Fitting a minibinder to a DUF2384 protein

An isoleucine sits in a loop near the very end of a DUF2384 domain-containing protein from Cytophagales, flanked by a glycine and a phenylalanine. This oily tail formed one part of the site targeted here, alongside a largely hydrophobic helical patch and a loop that mixes charged and nonpolar side chains. All structures and effects on binding described here were predicted, not measured, and may be mistaken.

The target: MTVRMVNERLGGYGVLKHAVNNSFDLALLAEKGIPKAAIQHLADSAGIDAREIIALLPVTPRNLLRYDETDLLSNVVSDHLIALADLFAVGTRVLGNEYFLDWLHREILALGNEKPIHYLRTHAGIDLVKTELGRMEHGIFA

The starting minibinder: GFKHRFRKEEKKGGKIYKLRIDYNLENILGEGKLIIQARLFKEQEDGSFEETIWAAFVDKDFGKIKSKKKRDEYVERLNKKIEKEWKKVISQ

Predicted structure:
């Protein structure tokens, strides 16, 4: 299930310190805040450089340097990180990890001839990319 | 796993266009999925080729087919569908 994959990609109970079994748990986690360490866990699980993940977040890299690994990110940053983890879980489910990683960095005609990763700084952009993954999953003309 | 390549060239208006379709049957989270990549290339003024379109599709029904003959027929139907769309693109 996507929730379980999101939990694992963010570092699981050992990092999050809360059970994450359903969408309500994710919502509460976003409100409480996610430990900074979850960024590196997401990067590692996706095979993406952590600097690329940080570039997608509504926080400056300089500001993040002030955090210890166990410090909680703001709820805006935490919510976005959860959305990225969900997208990466969907992409891996649809295409497999290696192909999804390659796809994120290719210019896609259906996405205005832009790289999917360039849309991931906003929730609207994440939704756009998830819709395209859904089309790829369900049709030859997606 | 199953792997297949389809390659085709066509001349239009003095330029060469290439269609490359790659098929790979992958086990993704315990499900057999056929990953289909269609890539279109157009000859440039300097003789090099530029990738103008890259499209990907996932087919979840291919892995259920056991017969080699039926698998070949299935892929041939996919080739024809993709080729038809490709010909529309290069005719513009």
């Amino acid at each position: 299930m996507t929730v379980r994959m999101v939990n694992e990609r963010l570092g699981g109970y050992g990092v999050l310190k809360h059970a994450v079994n359903n969408s309500f748990d994710l919502a509460l986690l976003a409100e409480k805040g996610i430990p900074k360490a979850a960024i590196q866990h997401l990067a590692d699980s996706a095979g993406i450089d952590a600097r690329e993940i940080i570039a997608l977040l509504p926080v400056t890299p300089r500001n993040l340097l002030r955090y210890d690994e166990t410090d909680l990110l703001s709820n805006v940053v935490s919510d976005h990180l959860i959305a990225l983890a969900d997208l990466f879980a969907v992409g891996t489910r649809v295409l497999g990890n290696e192909y999804f990683l390659d796809w994120l960095h290719r210019e896609i005609l259906a996405l205005g001839n832009e790289k999917p990763i360039h849309y991931l700084r906003t929730h609207a952009g994440i939704d756009l990319v998830k819709t395209e993954l859904g089309r790829m999953e369900h049709g030859i003309f997606a | 796993g199953f792997k297949h390549r389809f390659r085709k060239e066509e001349k239009k208006g003095g330029k060469i266009y290439k269609l490359r379709i790659d098929y790979n049957l992958e086990n993704i989270l315990g499900e057999g999925k056929l990953i289909i990549q269609a890539r279109l290339f157009k000859e440039q003024e300097d003789g090099s080729f530029e990738e103008t379109i890259w499209a990907a599709f996932v087919d979840k029904d291919f892995g259920k087919i056991k017969s080699k003959k039926k698998r070949d027929e299935y892929v041939e139907r996919l080739n024809k569908k993709i080729e038809k769309e490709w010909k529309k693109v290069i005719s513009q």

The binder was 92 residues long. Below, residues numbered 93 or higher belong to the target, and those with lower numbers to the binder. At the start, the binder's second and third strands lay against the target from R93 to Y99. Its fourth strand ran from the loop containing R106 to M136, and its helix covered the tail isoleucine, I140. A script chose the mutations, and each variant was built on the best design so far and compared with it.

The first variant combined A56M and F57Y on the fourth strand, and it was far superior by the score. Alanine 56 had only grazed the target's M136, whereas methionine reached L95, Y99, W103 and M136. Position 57 rested against I140 with either ring. A long, flexible, nonpolar side chain filling a hydrophobic hollow is the likeliest explanation, although the two mutations were not tested separately. Both were carried forward.

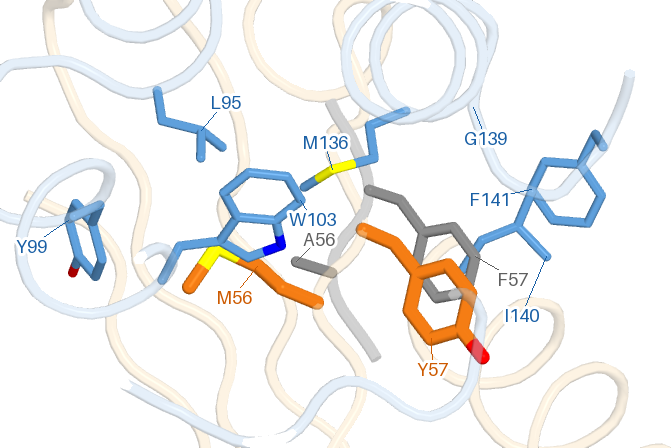
A56M and F57Y, with old side chains in gray, new ones in orange and target residues, including L95, Y99, W103, M136 and I140, in blue. In every panel, a dashed line is a polar contact in that particular model; some don't hold up in repeat predictions, and the text doesn't count them.

E26L on the second strand, together with K81Y in the helix, was inferior by the score. Leucine still touched the target's Y99 but could not keep the glutamate's hydrogen bond to it, though the binder's N24 formed one instead. Tyrosine 81 met I140 and F141 just as the lysine had. Either the loss of the glutamate or the bulk of the new ring may have been costly, and neither mutation was kept.

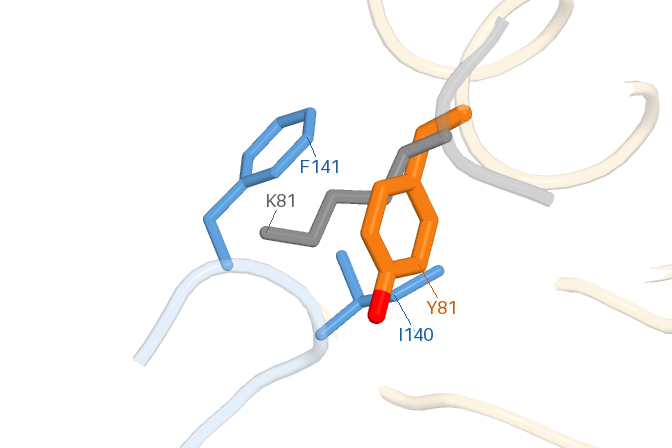
K81Y beside the target's I140 and F141.

Pairing R39D on the third strand with L78A in the helix gave a variant that was superior by the score. Arginine 39 had held a positive charge close to the target's R106, and aspartate replaced that arrangement with a salt bridge. Alanine 78 kept the leucine's contact with I140 but no longer reached F141. Nearby, the binder's I53 gained a backbone hydrogen bond to E107. Turning repulsion into attraction plausibly helped, but the result belongs to the pair, and both were retained.

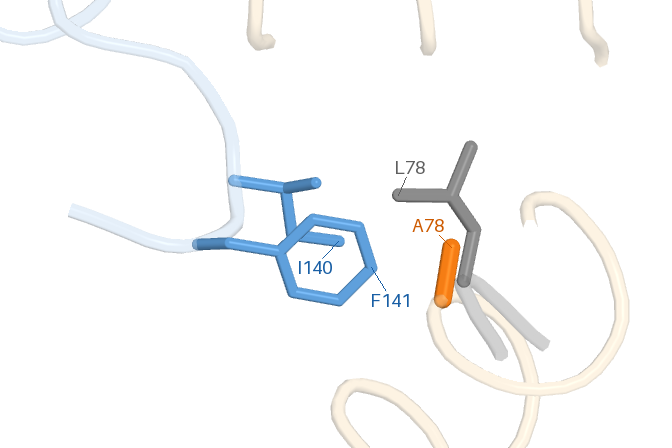
L78A with the target's I140 and F141.

V58I, on the fourth strand, left the score about level. Isoleucine preserved the backbone hydrogen bond to M136 and extended to L95, while A78 lost touch with I140. A backbone bond can be made by either residue, which may be why one extra carbon mattered so little. Valine stayed.

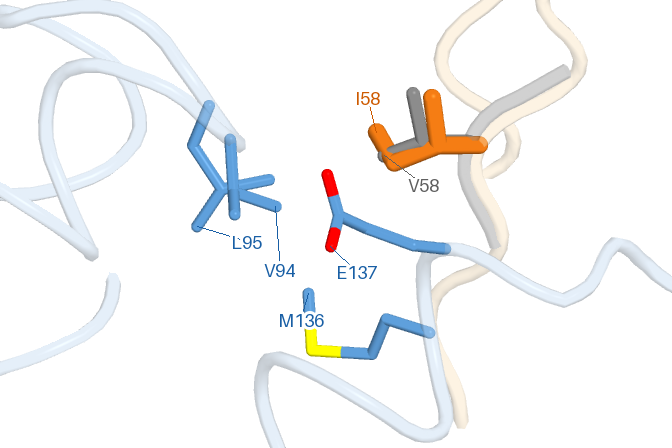
V58I among the target's V94, L95, M136 and E137.

With I82W in the helix, the design was superior by the score. Both side chains lay against I140, but tryptophan offers a broad, flat face that probably covered the target's isoleucine more fully. The surroundings adjusted too: A78 shifted from I140 to F141, K81 left F141, and E26 regained a hydrogen bond to Y99 that had lapsed with R39D and L78A. This became the best design so far.

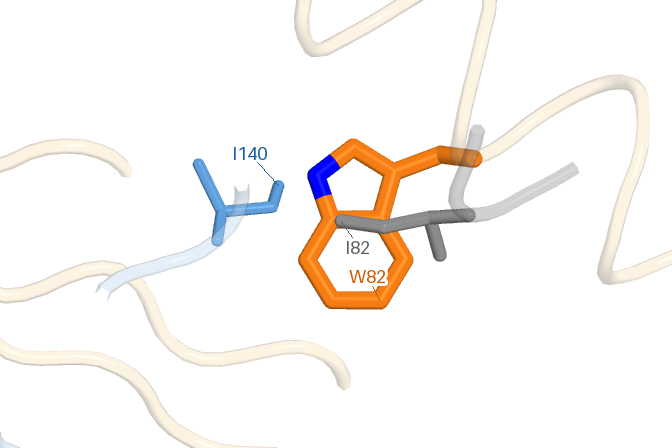
I82W against the target's I140.

M56K on the fourth strand and D72E in the helix made a variant that was far inferior by the score. Position 72 had no lasting contact with the target in either form. Lysine 56 reached W103 and M136, as methionine did, and also L95, but it brought a charge into that nonpolar hollow. The cost of stripping water from a charged group is the likely cause, though D72E cannot be excluded. Both were dropped.

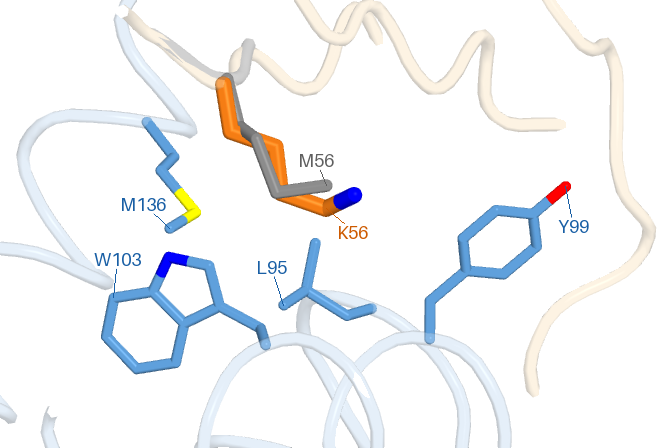
M56K among the target's L95, Y99, W103 and M136.

Two helix mutations, Y74L and A78F, together proved far inferior by the score. Leucine 74 still touched F141, as the tyrosine had, while phenylalanine 78 met I140 where alanine had met F141. Contacts changed as far away as Y99, which lost its hydrogen bond from N24. Removing one ring and adding another a turn along may have altered how the helix sat on the target's tail. The design kept Y74 and A78.

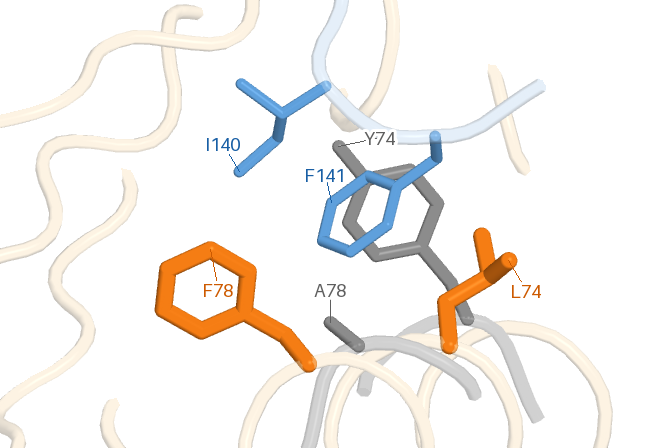
Y74L and A78F next to the target's I140 and F141.

K60Q, in the loop after the fourth strand, came out far inferior by the score. The lysine had no regular partner on the target, and glutamine gained a hydrogen bond to the backbone of E137. Elsewhere, W54 picked up W103, R106 and I108, while the links from N24 to Y99, T52 to E107 and I53 to R106 disappeared. These exchanges do not clearly explain so large a drop. The lysine remained.

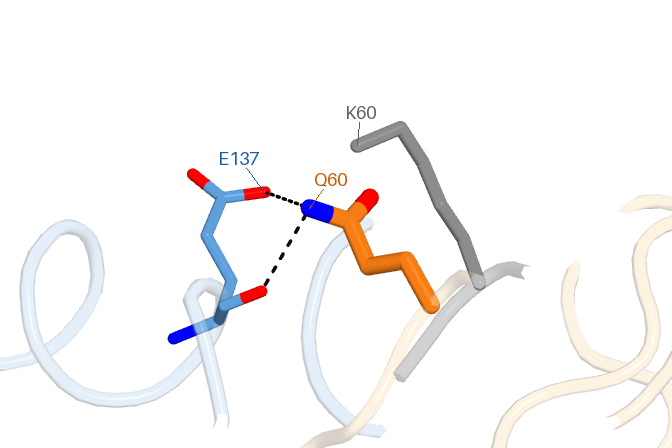
K60Q near the target's E137.

E50K, on the fourth strand, left the score essentially unmoved. Glutamate 50 had made no consistent contact, and lysine formed a salt bridge with the target's E107. Ion pairs at the edge of an interface compete with water and often add little, which may have been the case here. The mutation was not adopted.

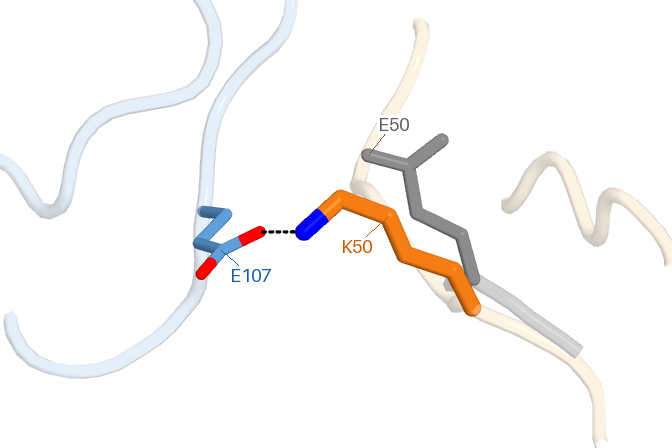
E50K with the target's E107.

I53Y, further along the same strand, was far inferior by the score. Isoleucine had nestled against R106 and I108 while its backbone hydrogen-bonded to those of E107 and L109. Tyrosine lost all of this and simply touched L109, and the neighboring W54 moved from L109 to W103, R106 and I108. Beta-branched residues such as isoleucine suit extended strands, and the larger ring probably could not fit without breaking the pairing between the backbones. I53 was retained.

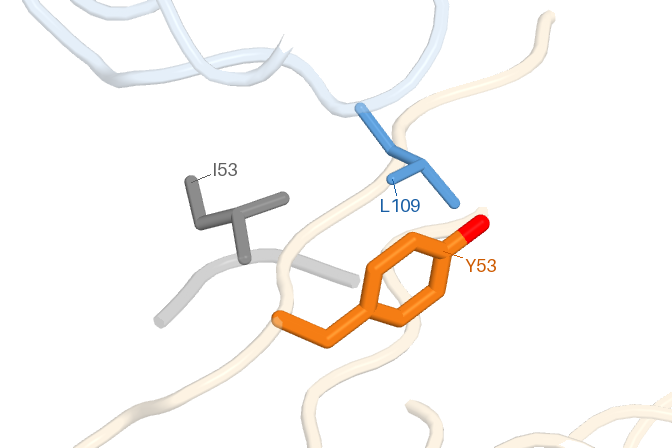
I53Y by the target's L109, with the old binder laid onto the new pose.

A variant carrying E45P in a loop and R77K in the helix roughly tied with the best design so far. Position 45 had no stable contact before or after, and lysine 77 leaned on F141 as the arginine had. Both residues have a hydrocarbon stem that can lie along a ring, which may make them interchangeable there. Neither mutation went forward.

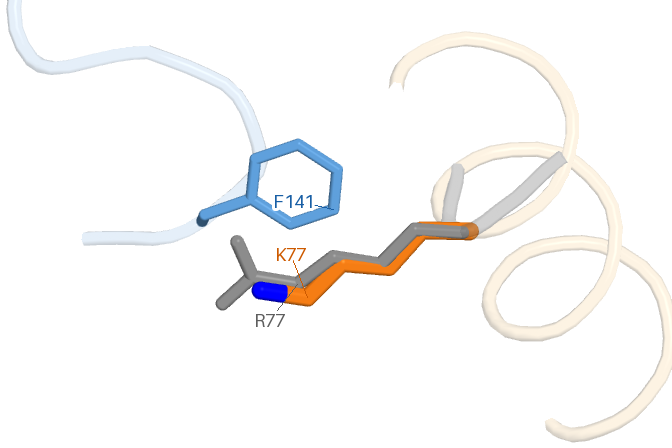
R77K alongside the target's F141.

K33R on the third strand, combined with the loop mutation K60R, was far inferior by the score. Arginine 33 kept the lysine's hydrogen bond to the backbone of R93 and added one to that of V94. Arginine 60, unlike the lysine, formed a salt bridge with E137, but it also came close to the positive charge of R93. That repulsion may have outweighed the new bonds, although the effects of the two mutations cannot be separated, and it would not explain why uncharged glutamine also fared badly at position 60. Both lysines stayed.

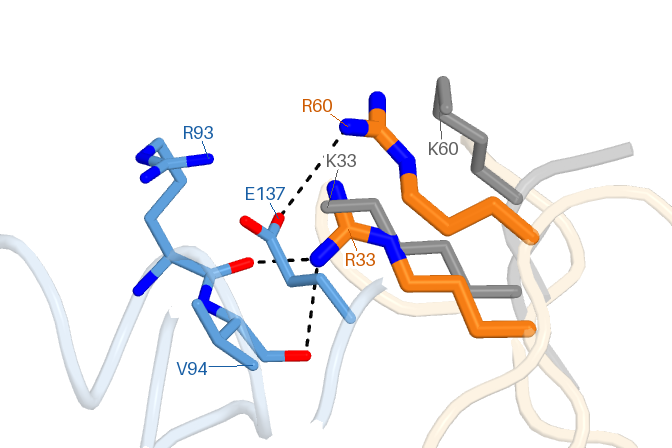
K33R and K60R with the target's R93, V94 and E137.

T52K and W54V, both on the fourth strand, made a variant that was about equal by the score. Threonine 52 had touched only the target's E107, while lysine also reached L109 and N113 and formed a hydrogen bond with the latter. Valine 54 rested on L109 just as the much larger tryptophan had. Both changes may have been harmless, or a gain at one position may have offset a loss at the other. Neither was carried forward.

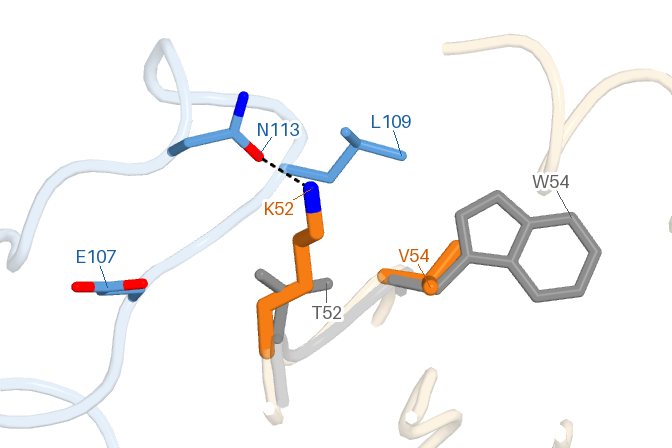
T52K and W54V beside the target's E107, L109 and N113.

E51D shortened a side chain on the fourth strand by one carbon, and the result was far inferior by the score. Glutamate had both lain along R106 and formed a salt bridge with it. Aspartate kept the bridge but lost the close packing, and the adjacent T52 came away from E107. This suggests that reach mattered here as well as charge, and the glutamate was kept.

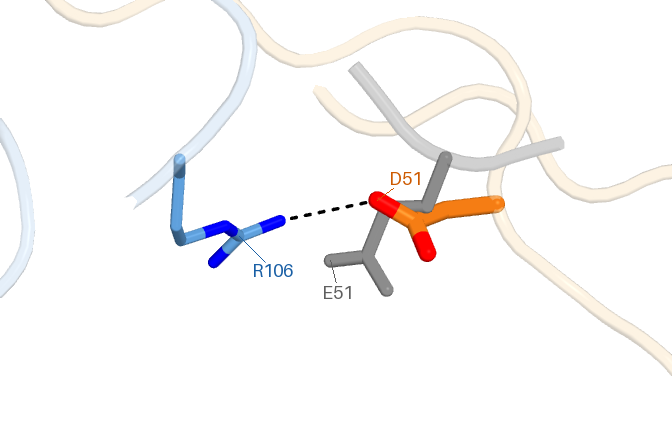
E51D facing the target's R106.

On the third strand, I35W was far inferior by the score. Tryptophan touched L95 and Y99, the same partners as isoleucine, but the contacts around it suffered. N24 lost its hydrogen bond to Y99, I28 left G96, and the salt bridge between D39 and R106 broke. The large ring seems to have acted as a wedge in a space that was already filled. The variant was set aside.

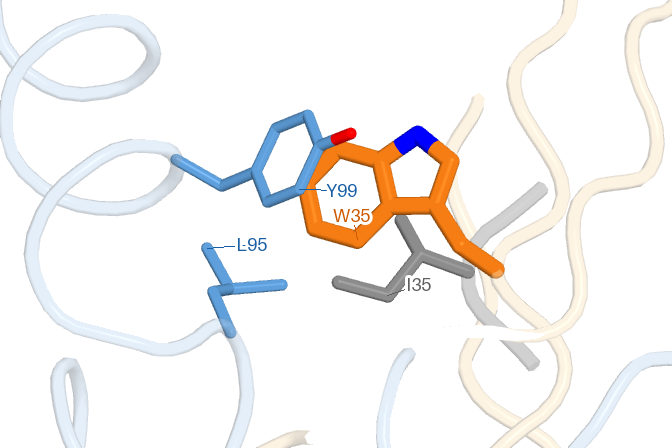
I35W against the target's L95 and Y99.

The loop mutation K60M was inferior by the score. Neither lysine nor methionine made a persistent contact with the target, and the only loss was the contact between T52 and E107, so the contacts offer little explanation. Lysine again stayed in place.

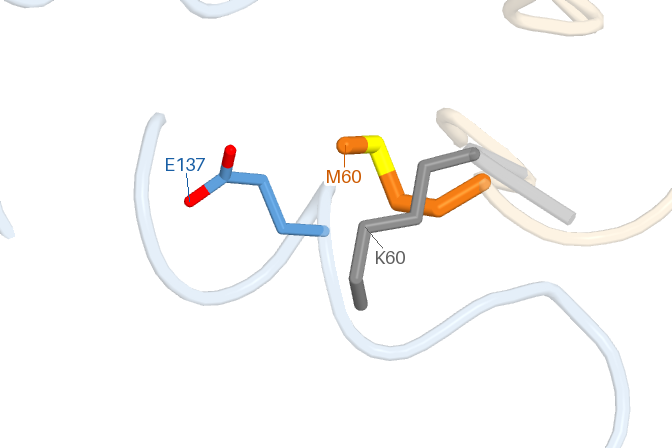
K60M and the target's E137.

E26W and I35L, on the second and third strands, gave a design far inferior by the score. Tryptophan 26 lay against Y99 without the glutamate's hydrogen bond, and N24 lost its bond to that tyrosine as well. Leucine 35 still met Y99 but, unlike isoleucine, missed L95. The loss of polar partners for the tyrosine and a looser fit beside it could both have contributed. Neither mutation was kept.

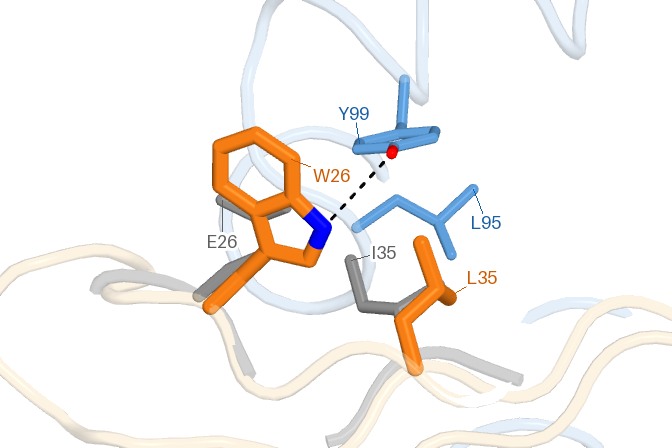
E26W and I35L next to the target's L95 and Y99.

The best design overall was the one reached with I82W. It carried R39D, A56M, F57Y, L78A and I82W, was far superior to the start by the score, and had a confidently predicted interface.

Its sequence: GFKHRFRKEEKKGGKIYKLRIDYNLENILGEGKLIIQADLFKEQEDGSFEETIWAMYVDKDFGKIKSKKKRDEYVERANKKWEKEWKKVISQ

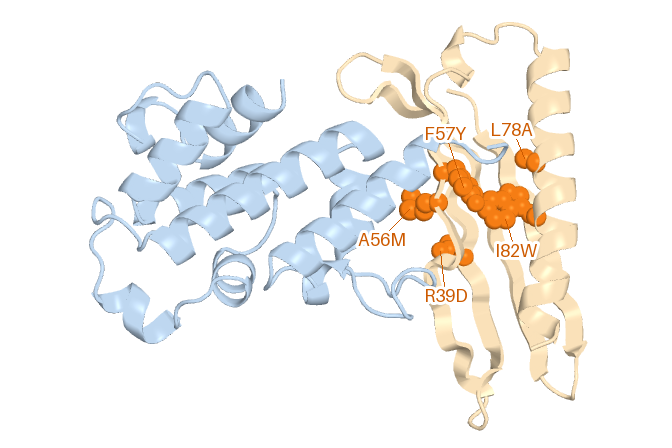
The whole final complex, with the target in pale blue, the binder in pale orange and the side chains that differ from the start as orange spheres.

For this target, the predictions favor a binder whose fourth strand pairs with the target's backbone, at E107 and L109 through position 53 and at M136 through position 58, with beta-branched residues at both. Between them, they favor a long nonpolar side chain at 56, against W103 and M136. The target's R106 is best met by acids, with aspartate at 39 and the longer glutamate at 51. Its Y99 is suited by hydrogen-bonding partners at 24 and 26 and an isoleucine at 35. Over I140 and F141, the preferred arrangement has rings at 57, 74 and 82 around a small residue at 78, though of these only tryptophan 82 was tested alone.

The predictions argue against large rings at 35 and 53, a shorter acid at 51 and, for unclear reasons, replacing lysine 60. On the less direct evidence of paired mutations, they also disfavor a charge at 56, a hydrophobic residue at 26 and a positive side chain facing the target's R106.